The binder covers a patch of β-strands on the Asgard group's large ribosomal subunit protein eL33, together with the loops around it. The strands offer hydrophobic side chains to pack against, while the loops present exposed backbone and a cluster of positive charges. All structures and binding outcomes here are computational, predicted by a model and not measured in any assay.

Target sequence: MSNNEVLKGRKGVVTSYRRGKHKQHTNQVLLKFNEIDSRSAASTLIGRRVQWTSPKGNGIQGKIVGLHGNNGVVRASFRRNLPGQAIGTGVKLK

Starting antibody Fv: VH: QVQLQESGPGLVKPSETLSLTCAVSGYSISSFPALGWIRQPPGKGLEWIGSIFQLGITLYNPSLKSRVTISVDTSKNQFSLKLSSVTAADTAVYYCAGLIRGERLQYNWGQGTLVTVSS VL: QSVLTQPPSVSAAPGQKVTISCSGSSSNIGGYGVSWYQQLPGTAPKRLIYDNNKRASGIPDRFSGSKSGTSATLGITGLQTGDEADYYCGTLDSSGSRVFGGGTKLEIK

Computed backbone of the complex, before any changes:
């Protein structure tokens, strides 16, 4: 079974956004995925697509573009801004 | 009106596991986007231990993560901290906290409970 | 060990104003929202400010926050004796950890 098939559907959560002086960059977010707990493991996620789904079921797609620290956290860039209160809400790997 | 209250033993022996529970009243625990534990050694500053998000996904302070487990029991409206292999350096006031979505409140803190690690 | 630096203490007279600084880096204050907490003696911390400059519910407008580059500032005007407390800044860092400053004791003389 390929690595892509093992990771598809893996659950993650929005942990934070970039925040400047007065504005959030809510399309640039930090994600933590279940059972991805190291920088080495997180590096296998670079380039993968992710989907955030609103409470109403509407999806916003994004892409993992970088690593963040050594604790498995990754940075993703979404096609559109996520709602300002998306922290703690779920995402899935594609 | 949201209240968080820590409970657990105030004295723990070295090498044993510190185990605390945070009971939440006034809100459903599943309504918190994030729940967490913070500690404060006597006379010192605040140290974040870890957080648990919706879906049970955790993020721990890297200096502690090999020894920390945070979990949620939604049926009891509680969440917990376990910190294994404690030493005297783990003596602190332990606070639980939660972020409430949709209001200006960002975190509600419990009142704190002192845990002393001593023989 | 904290990368967020606060002065250990500040003092002022009742009715005056004070600012408390919190210095960090592009990997924490520069990139993420800053919160400020008040800890009265013998009590749990209470959030005053979140997202750099927004007041928490029930916090009077004499408390204010701002951020410039990699530094954040808590401002308190109209000082009252009940404001005597320890004040902490907090934010995220690039590892996803939550970090706090070392705290500033405010004395009202």
């Amino acid at each position: 079974m390929s690595n892509n098939e093992v990771l598809k559907g893996r659950k993650g959560v929005v942990t934070s956004y970039r925040r400047g002086k007065h504005k959030q960059h809510t399309n640039q977010v930090l994600l933590k995925f279940n059972e991805i707990d190291s920088r080495s493991a997180a590096s296998t996620l670079i380039g993968r697509r992710v989907q955030w789904t609103s409470p109403k079921g509407n999806g916003i797609q994004g892409k993992i573009v970088g690593l963040h620290g050594n604790n498995g956290v990754v940075r993703a860039s979404f096609r559109r801004n996520l709602p300002g209160q998306a922290i703690g809400t779920g995402v899935k790997l594609k | 009106q949201v209240q968080l209250q820590e409970s657990g033993p105030g004295l723990v022996k070295p090498s044993e596991t510190l185990s605390l529970t945070c009971a939440v009243s006034g809100y459903s625990i599943s309504s918190f986007p994030a729940l967490g534990w913070i500690r404060q050694p006597p006379g010192k500053g605040l140290e974040w231990i870890g957080s648990i998000f919706q879906l049970g996904i955790t993020l721990y302070n890297p200096s502690l993560k090999s020894r920390v487990t945070i979990s949620v029991d939604t049926s009891k409206n509680q969440f917990s901290l376990k910190l294994s292999s404690v030493t005297a350096a783990d003596t602190a006031v332990y606070y639980c906290a939660g972020l409430i979505r949709g209001e200006r409140l960002q975190y509600n803190w419990g009142q704190g409970t002192l845990v002393t690690v001593s023989s | 060990q904290s990368v967020l630096t606060q002065p250990p203490s500040v003092s002022a007279a009742p009715g005056q104003k004070v600012t408390i600084s919190c210095s960090g880096s592009s990997s924490n204050i520069g990139g993420y929202g800053v919160s400020w907490y008040q800890q009265l003696p013998g009590t749990a911390p209470k959030r005053l400010i979140y997202d750099n400059n927004k007041r928490a519910s029930g916090i009077p407008d004499r408390f204010s926050g701002s951020k410039s580059g990699t530094s954040a500032t808590l401002g308190i005007t109209g000082l009252q004796t009940g404001d005597e407390a320890d004040y902490y800044c907090g934010t995220l860092d690039s590892s996803g950890s939550r970090v706090f400053g070392g705290g500033t004791k405010l004395e009202i003389k």

Binder residues are marked HC (heavy chain) or LC (light chain), and unmarked residues belong to the target. Numbering runs sequentially along each chain, not by an antibody scheme.

At the start, CDR-H2 lies on the strands around target Val13, Thr15 and Lys32, and CDR-H3 reaches Gln85 and Ile87. The LC holds the loops around Arg19 and His68. Each mutant is made from the running best and compared with it.

## Mutant 1

Problem: What do HC Arg101→Tyr, LC Leu92→Tyr and LC Ser95→Thr do together?

Solution: The mutant ranks far worse and is dropped. Originally, HC Arg101 hydrogen-bonds to the backbone of Gln85 and Ile87, LC Leu92 rests on Ser16, and LC Ser95 grazes the His68 loop. The model cannot place the mutant reliably, so no single mutation can be blamed.

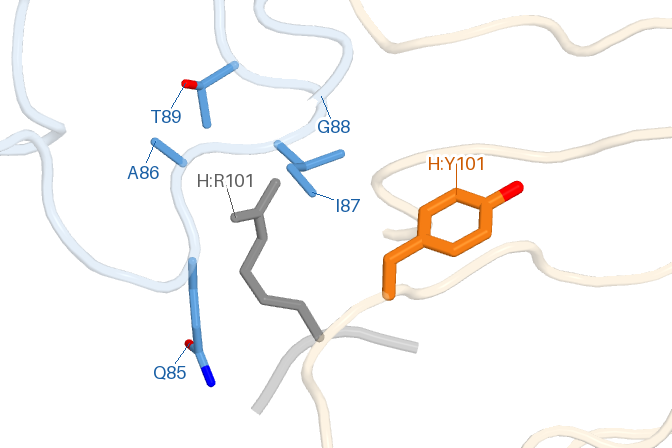
HC Arg101→Tyr is laid onto the earlier pose near target Gln85 and Ile87, with the old side chain gray, the new one orange and target residues blue. These views use one predicted model apiece and draw its polar contacts as dashes; the text follows the consensus of the predictions, so the two can differ.

## Mutant 2

Problem: How does LC Tyr32→Phe, which removes a hydroxyl from CDR-L1, fare?

Solution: It ranks about the same, and the tyrosine stays. Phenylalanine loses the hydrogen bond to His68 but still packs against it and Leu30, adding contact with Tyr17 and Arg18 and a backbone bond to Arg19. The hydroxyl appears dispensable.

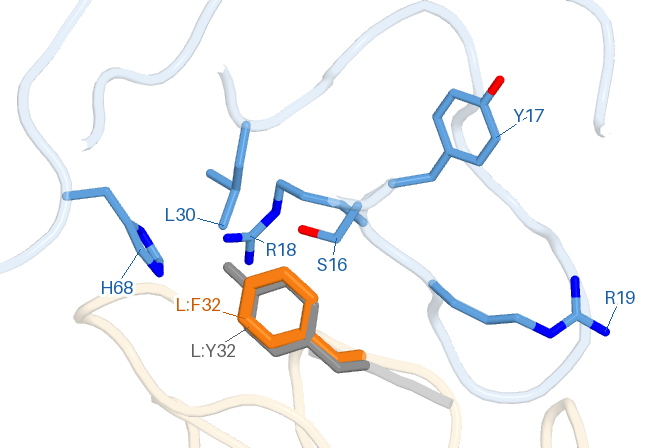
LC Tyr32→Phe is shown among target Tyr17, Arg18, Leu30 and His68.

## Mutant 3

Problem: What follows from HC Pro33→Ser with LC Asn52→His?

Solution: The predicted effect is negative, so the starting design stands. HC Pro33 in CDR-H1 lightly touches Ile87 and Gly88, while LC Asn52 in CDR-L2 bonds to the backbone of Gly20 and Lys21. The mutant's pose is too uncertain to show what replaces these contacts.

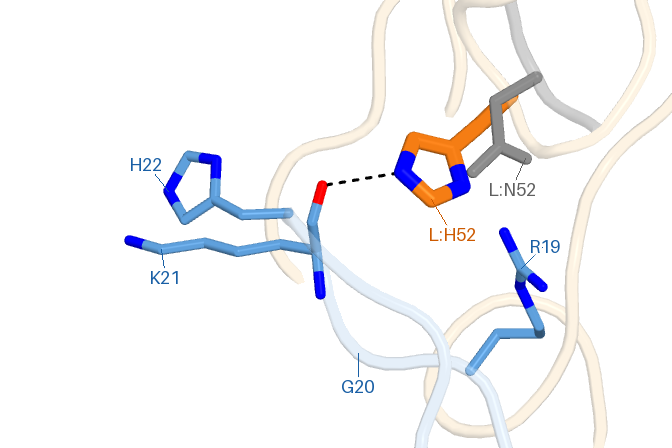
LC Asn52→His is shown beside target Arg19, Gly20 and Lys21.

## Mutant 4

Problem: How do HC Pro33→Ala, LC Ser94→Gly and LC Ser95→Asn compare?

Solution: This mutant ranks better and becomes the running best. In CDR-L3, LC Asn95 packs against Gly69 and bonds to the backbone of Asn70, plausibly because its amide reaches farther than serine's hydroxyl. LC Gly94 retains the backbone bonds to His68 and Gly69, and HC Ala33 touches as lightly as proline. HC Arg101 loses its bond to Gln85. The three mutations share the credit.

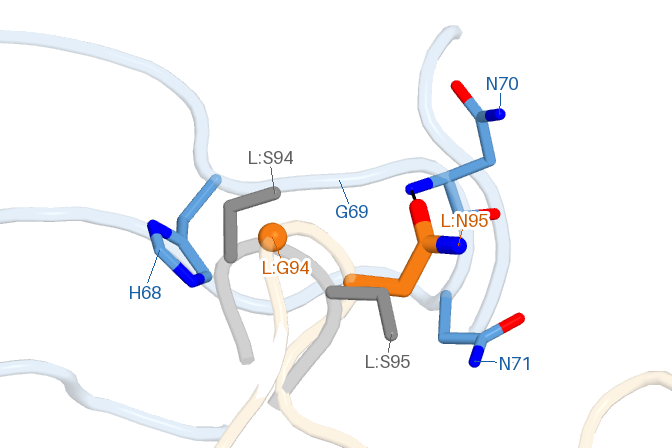
LC Ser95→Asn and LC Ser94→Gly are shown along target His68 to Asn71.

## Mutant 5

Problem: What happens with LC Gly33→Tyr and LC Asn52→Ile?

Solution: By the model, the mutant is more likely to bind, and both mutations are kept. LC Ile52 trades a bond to the Gly20 backbone for packing against Arg19, while LC Tyr33 only brushes Ser16 and Arg19. The bonds from HC Arg101 to Ile87 and from LC Asp51 to Arg19 disappear, but so does a like-charge approach between LC Lys54 and Arg19. Added packing and less repulsion may outweigh the losses.

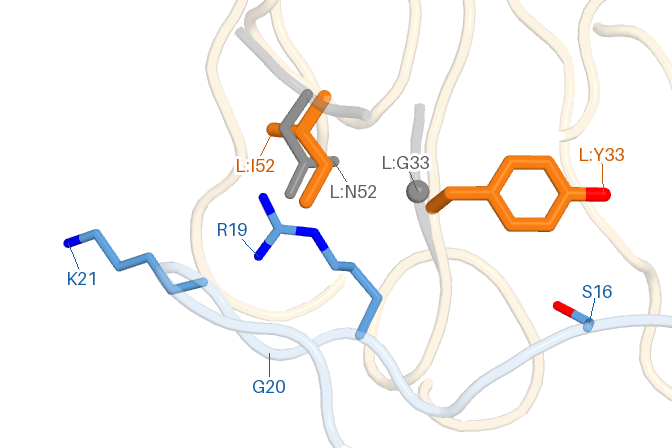
LC Asn52→Ile and LC Gly33→Tyr are shown near target Ser16, Arg19 and Gly20.

## Mutant 6

Problem: What is the effect of HC Leu55→Asp, LC Tyr33→Trp and LC Ile52→Ser?

Solution: The predicted effect is strongly negative, and none is kept. In the running best, HC Leu55 lies against Lys11, LC Ile52 lies against Arg19, and LC Tyr33 skims Ser16 and Arg19. Two hydrophobic contacts turn polar and a ring grows, but without a dependable pose the cause stays open.

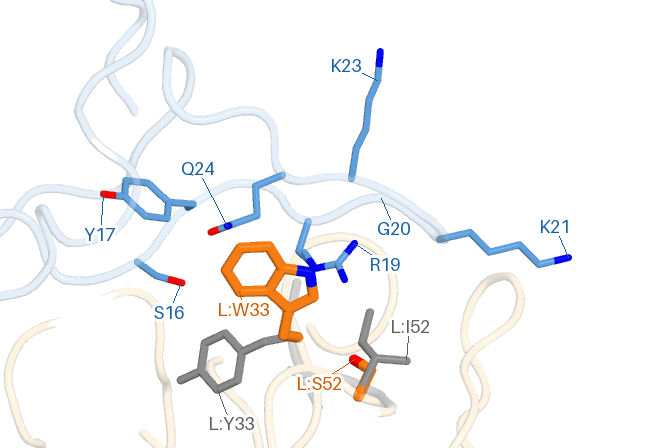
LC Tyr33→Trp and LC Ile52→Ser are laid onto the earlier pose near target Ser16 and Arg19.

## Mutant 7

Problem: Where do HC Ile100→Leu, LC Tyr32→Met and LC Leu92→Ile leave the design?

Solution: It ranks better, and all three carry forward. LC Met32 keeps the packing against Arg18 and Leu30, gives up Tyr17 and His68, and gains a backbone bond to Arg19. A flexible side chain may help the two backbones meet. LC Ile92 remains a marginal contact, and HC position 100 has no lasting contact before or after. The bond from LC Asn95 to Asn70, which comes and goes between models, returns.

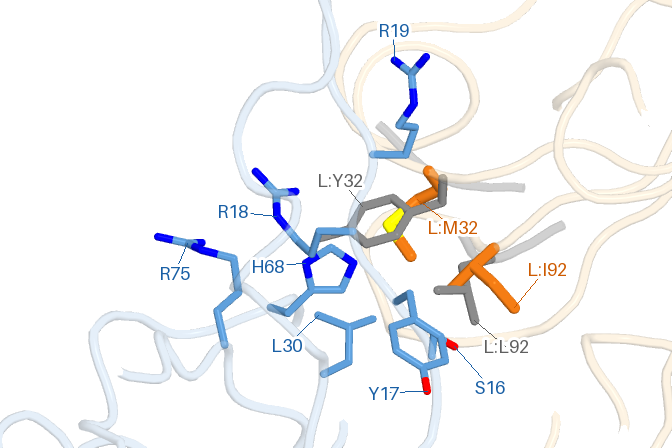
LC Tyr32→Met and LC Leu92→Ile are shown with target Ser16, Arg18, Arg19 and Leu30.

## Mutant 8

Problem: What does LC Gly31→Lys do on its own?

Solution: Binding becomes far less likely, by the model, so glycine stays. The backbone bond from this position to Arg19 survives, but lysine presses its positive charge against Arg18, and LC Met32 loses its own bond to Arg19. Repulsion and added bulk are the likely causes.

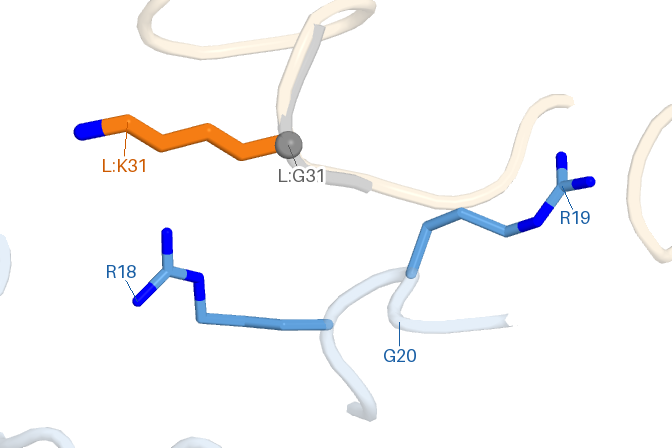
LC Gly31→Lys is shown beside target Arg18, Arg19 and Gly20.

## Mutant 9

Problem: What if LC Gly94→Ser and LC Asn95→Ser restore the original serines?

Solution: The mutant ranks worse and is set aside. LC position 94 bonds to Gly69 through its backbone either way, but LC Ser95 loses the bond to Asn70 and merely grazes the loop. This separates the pair from HC Ala33, and the contacts suggest that the asparagine matters more than the glycine.

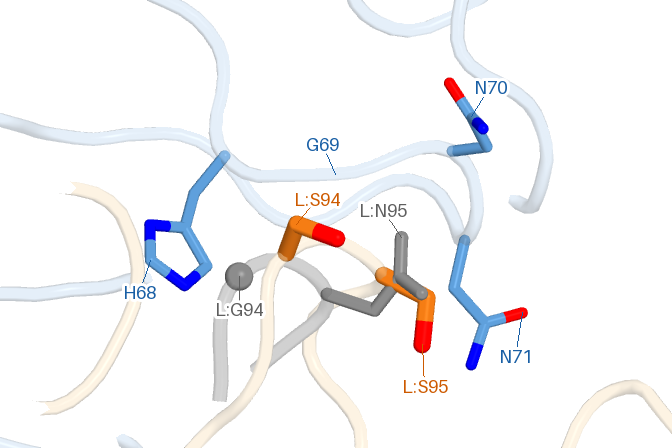
LC Asn95→Ser and LC Gly94→Ser are shown by target Gly69 and Asn70.

## Mutant 10

Problem: How do LC Gly31→Arg, LC Asn95→Tyr and LC Gly96→Ile fare together?

Solution: They rank far worse and are discarded. LC Arg31 keeps the backbone bond to Arg19 but, like lysine, brings positive charge near Arg18. LC Tyr95 loses the Asn70 bond, and LC Ile96 loses glycine's faint contacts. A new salt bridge from LC Asp51 to Arg19 apparently cannot compensate.

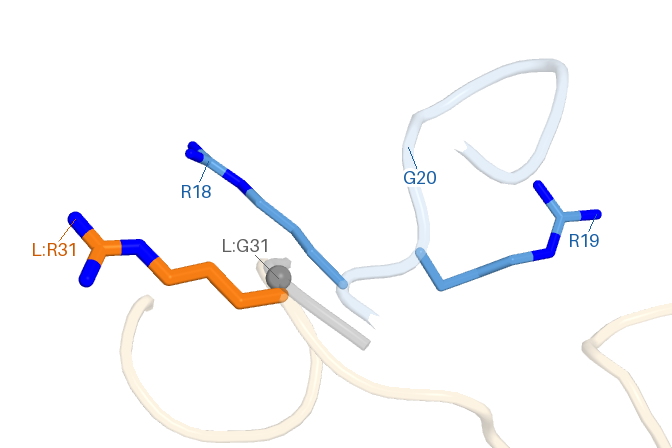
LC Gly31→Arg is shown next to target Arg18 and Arg19.

## Mutant 11

Problem: What comes of HC Phe53→Tyr with LC Asn95→Tyr?

Solution: A large negative effect is predicted, and the running best holds. Either ring at HC position 53 covers Val13 and Thr15. LC Tyr95 now leans on Gly69 and Asn70 but makes no hydrogen bond. That loss fits the other substitutions there, though a cost from the hydroxyl on HC Tyr53 cannot be excluded.

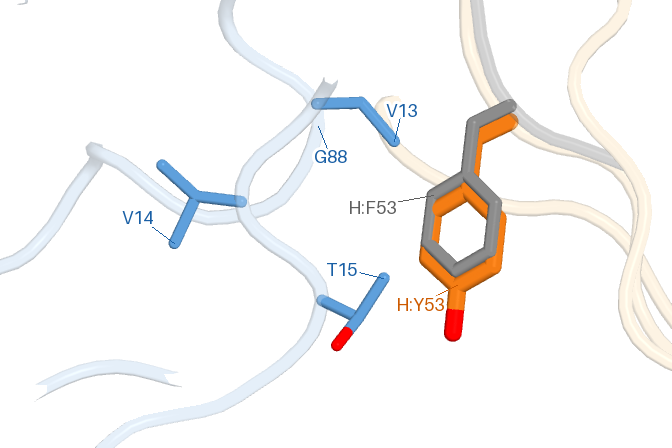
HC Phe53→Tyr is shown over target Val13 and Thr15.

## Mutant 12

Problem: How does the design respond to HC Ile57→Tyr and LC Tyr33→Leu?

Solution: It is much less likely to bind, by the model, and neither is kept. HC Ile57 nestles among Gly12, Val13, Lys32 and Asn34, and LC Tyr33 by now packs against Tyr17, Arg18 and Arg19. Reshaping these side chains may spoil the fit, but no trustworthy pose confirms it.

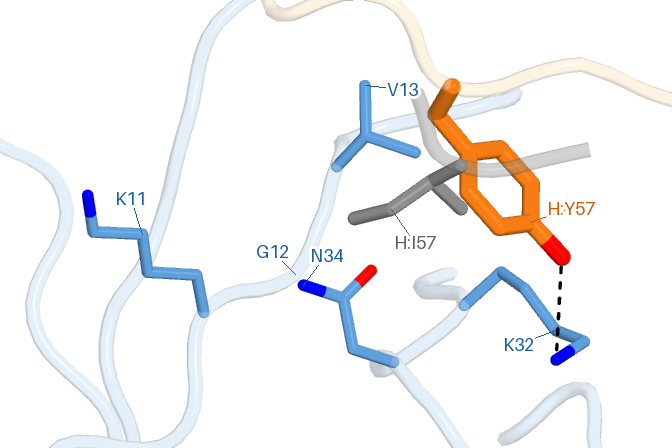
HC Ile57→Tyr is shown among target Gly12, Val13, Lys32 and Asn34.

## Mutant 13

Problem: What results from LC Met32→Ala and LC Tyr33→Gly?

Solution: The mutant ranks far worse, so both larger residues stay. Their packing against Tyr17, Arg18, Arg19 and Leu30 vanishes along with a backbone bond, leaving only a light touch on Arg19. LC Asp51 again gains a salt bridge to Arg19, yet this surface seems to need side-chain bulk from CDR-L1.

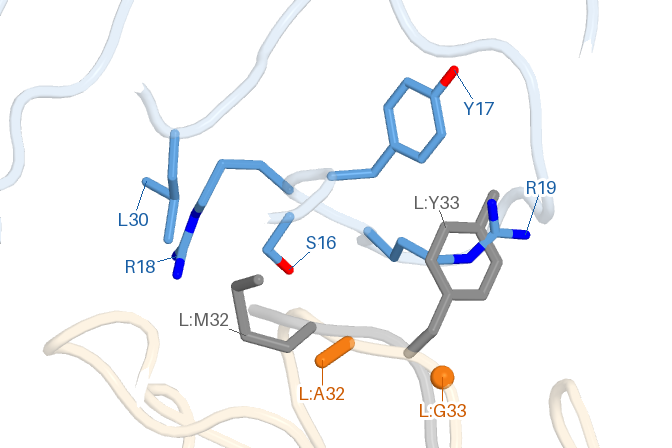
LC Met32→Ala and LC Tyr33→Gly are shown with target Tyr17, Arg18, Arg19 and Leu30.

## Mutant 14

Problem: What do HC Leu55→Gly and HC Leu105→Lys change?

Solution: The predicted effect is positive, giving a new running best. HC Gly55 gives up the packing against Lys11, and HC position 105 has no stable target contact with either residue. Nearby, HC Arg104 begins to pack against Gln85. The mutated residues' own contacts do not explain the gain, which may come from altered loop shape.

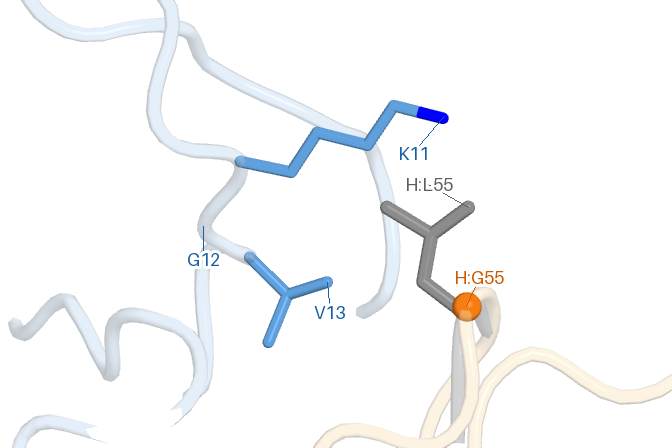
HC Leu55→Gly is shown near target Lys11, Gly12 and Val13.

## Mutant 15

Problem: How do HC Phe53→Thr and HC Ile57→Asn affect CDR-H2?

Solution: This mutant ranks far worse and is dropped. The original residues together cover Gly12, Val13, Thr15, Lys32 and Asn34. Polar replacements probably suit the hydrophobic centre around Val13 poorly, although the model finds no reliable placement to show it.

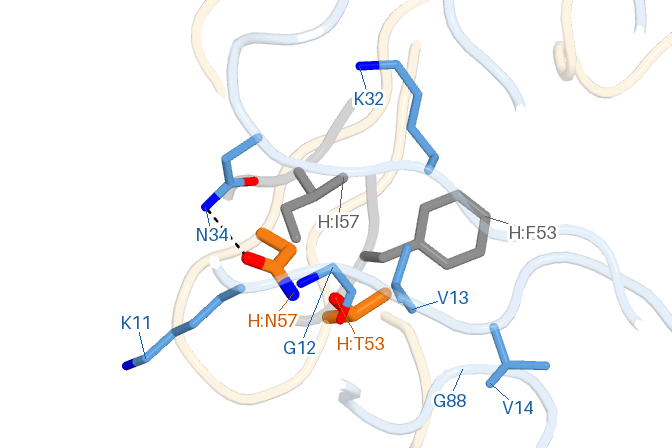
HC Ile57→Asn and HC Phe53→Thr are shown by target Val13, Lys32 and Asn34.

## Mutant 16

Problem: What does HC Glu103→Pro do in CDR-H3?

Solution: It makes binding more likely, by the model, and joins the running best. Proline loses a backbone bond to Gln85 and only just reaches that residue. Elsewhere, HC Ala33 settles against Ile87 and HC Lys105 bonds to the Gly84 backbone. HC Gln54 loses a bond to Gly88, HC Arg104 its packing against Gln85, and LC Ile52 its packing against Arg19. Proline's rigidity may favor a useful loop shape.

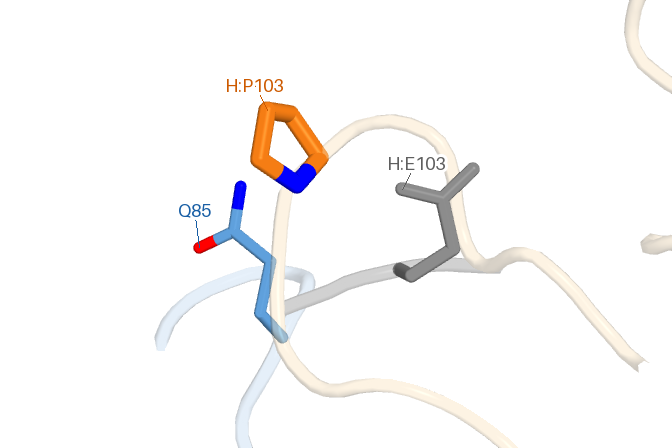
HC Glu103→Pro is shown near target Gln85, with the old binder laid onto the new pose.

## Mutant 17

Problem: What follows from HC Ala33→Ile, LC Asp93→Asn and LC Asn95→Leu?

Solution: The predicted effect is strongly negative, and all are discarded. HC Ile33 still meets Ile87, but LC Asn93 loses the backbone bond to His68, and LC Leu95 has no polar side chain to bond to Asn70. The HC also loses packing against Asn34 and bonds to Gly84 and Gly88, suggesting a disturbance across the interface.

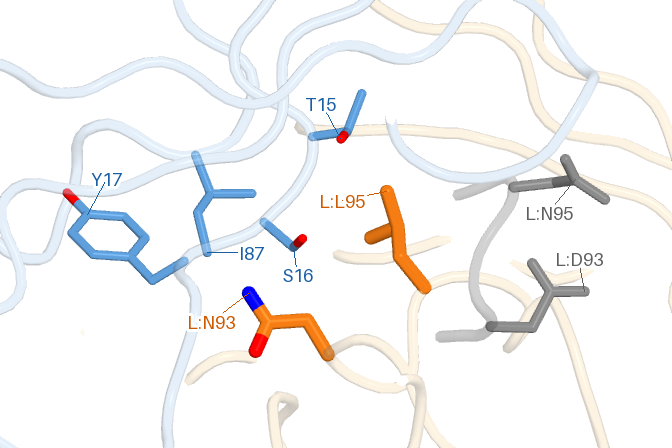
LC Asn95→Leu and LC Asp93→Asn are shown with target Thr15, Ser16 and Tyr17, the old binder laid onto the new pose.

## Mutant 18

Problem: How do HC Thr58→Ile and HC Arg101→Tyr compare?

Solution: They rank far worse, leaving the running best unchanged. HC position 58 grazes Lys32 either way. HC Tyr101 retains arginine's current bond to the Gly88 backbone and adds packing against Gly88 and Thr89, while HC Gln54 loses its packing against Thr89. These contacts do not account for so large a drop.

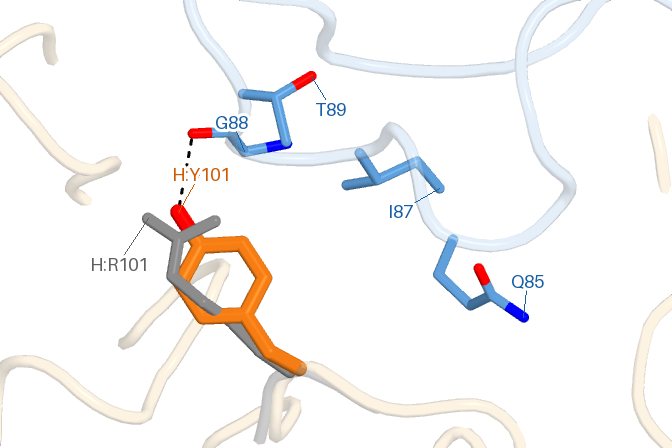
HC Arg101→Tyr is shown beside target Ile87, Gly88 and Thr89.

## The overall best design

Mutant 16 is the overall best, ranking far better than the start with a confidently predicted interface. It also inherits the changes from mutants 4, 5, 7 and 14.

Final sequence: VH: QVQLQESGPGLVKPSETLSLTCAVSGYSISSFAALGWIRQPPGKGLEWIGSIFQGGITLYNPSLKSRVTISVDTSKNQFSLKLSSVTAADTAVYYCAGLLRGPRKQYNWGQGTLVTVSS VL: QSVLTQPPSVSAAPGQKVTISCSGSSSNIGGMYVSWYQQLPGTAPKRLIYDINKRASGIPDRFSGSKSGTSATLGITGLQTGDEADYYCGTIDGNGSRVFGGGTKLEIK

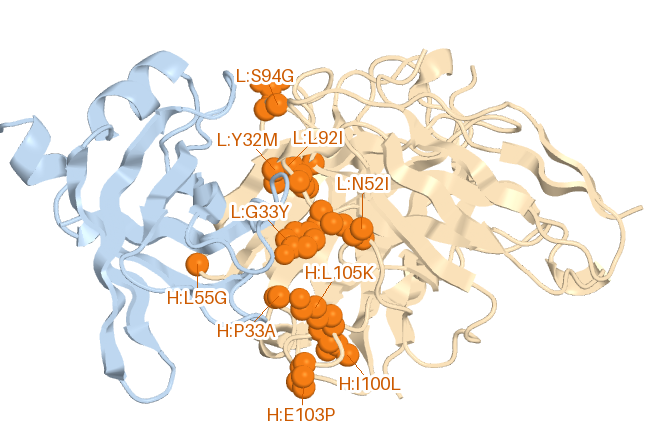
The whole final complex is shown with the target pale blue, the binder pale orange and side chains that differ from the start as orange spheres.

On the strands, the predictions favor hydrophobic cover: HC Phe53, HC Ile57 and HC Leu59 over target Val13, Thr15, Lys32 and Val73. At the basic loop, they favor glycine at LC position 31 and substantial side chains beside it. LC Met32 and LC Tyr33 pack around Tyr17 to Arg19 while the CDR-L1 backbone bonds to Arg19.

At the His68 loop, the favored design pairs backbone bonds from LC Asp93 and LC Gly94 with the amide of LC Asn95 reaching Asn70. In CDR-H3, it has a rigid HC Pro103, with HC Arg101 and HC Lys105 bonding to target backbone.

The predictions argue against positive charge next to target Arg18. With less certainty, because these mutations come in combinations, they also argue against shrinking LC positions 32 and 33, making HC positions 53 and 57 polar, placing tyrosine at HC position 101, and replacing LC Asn95.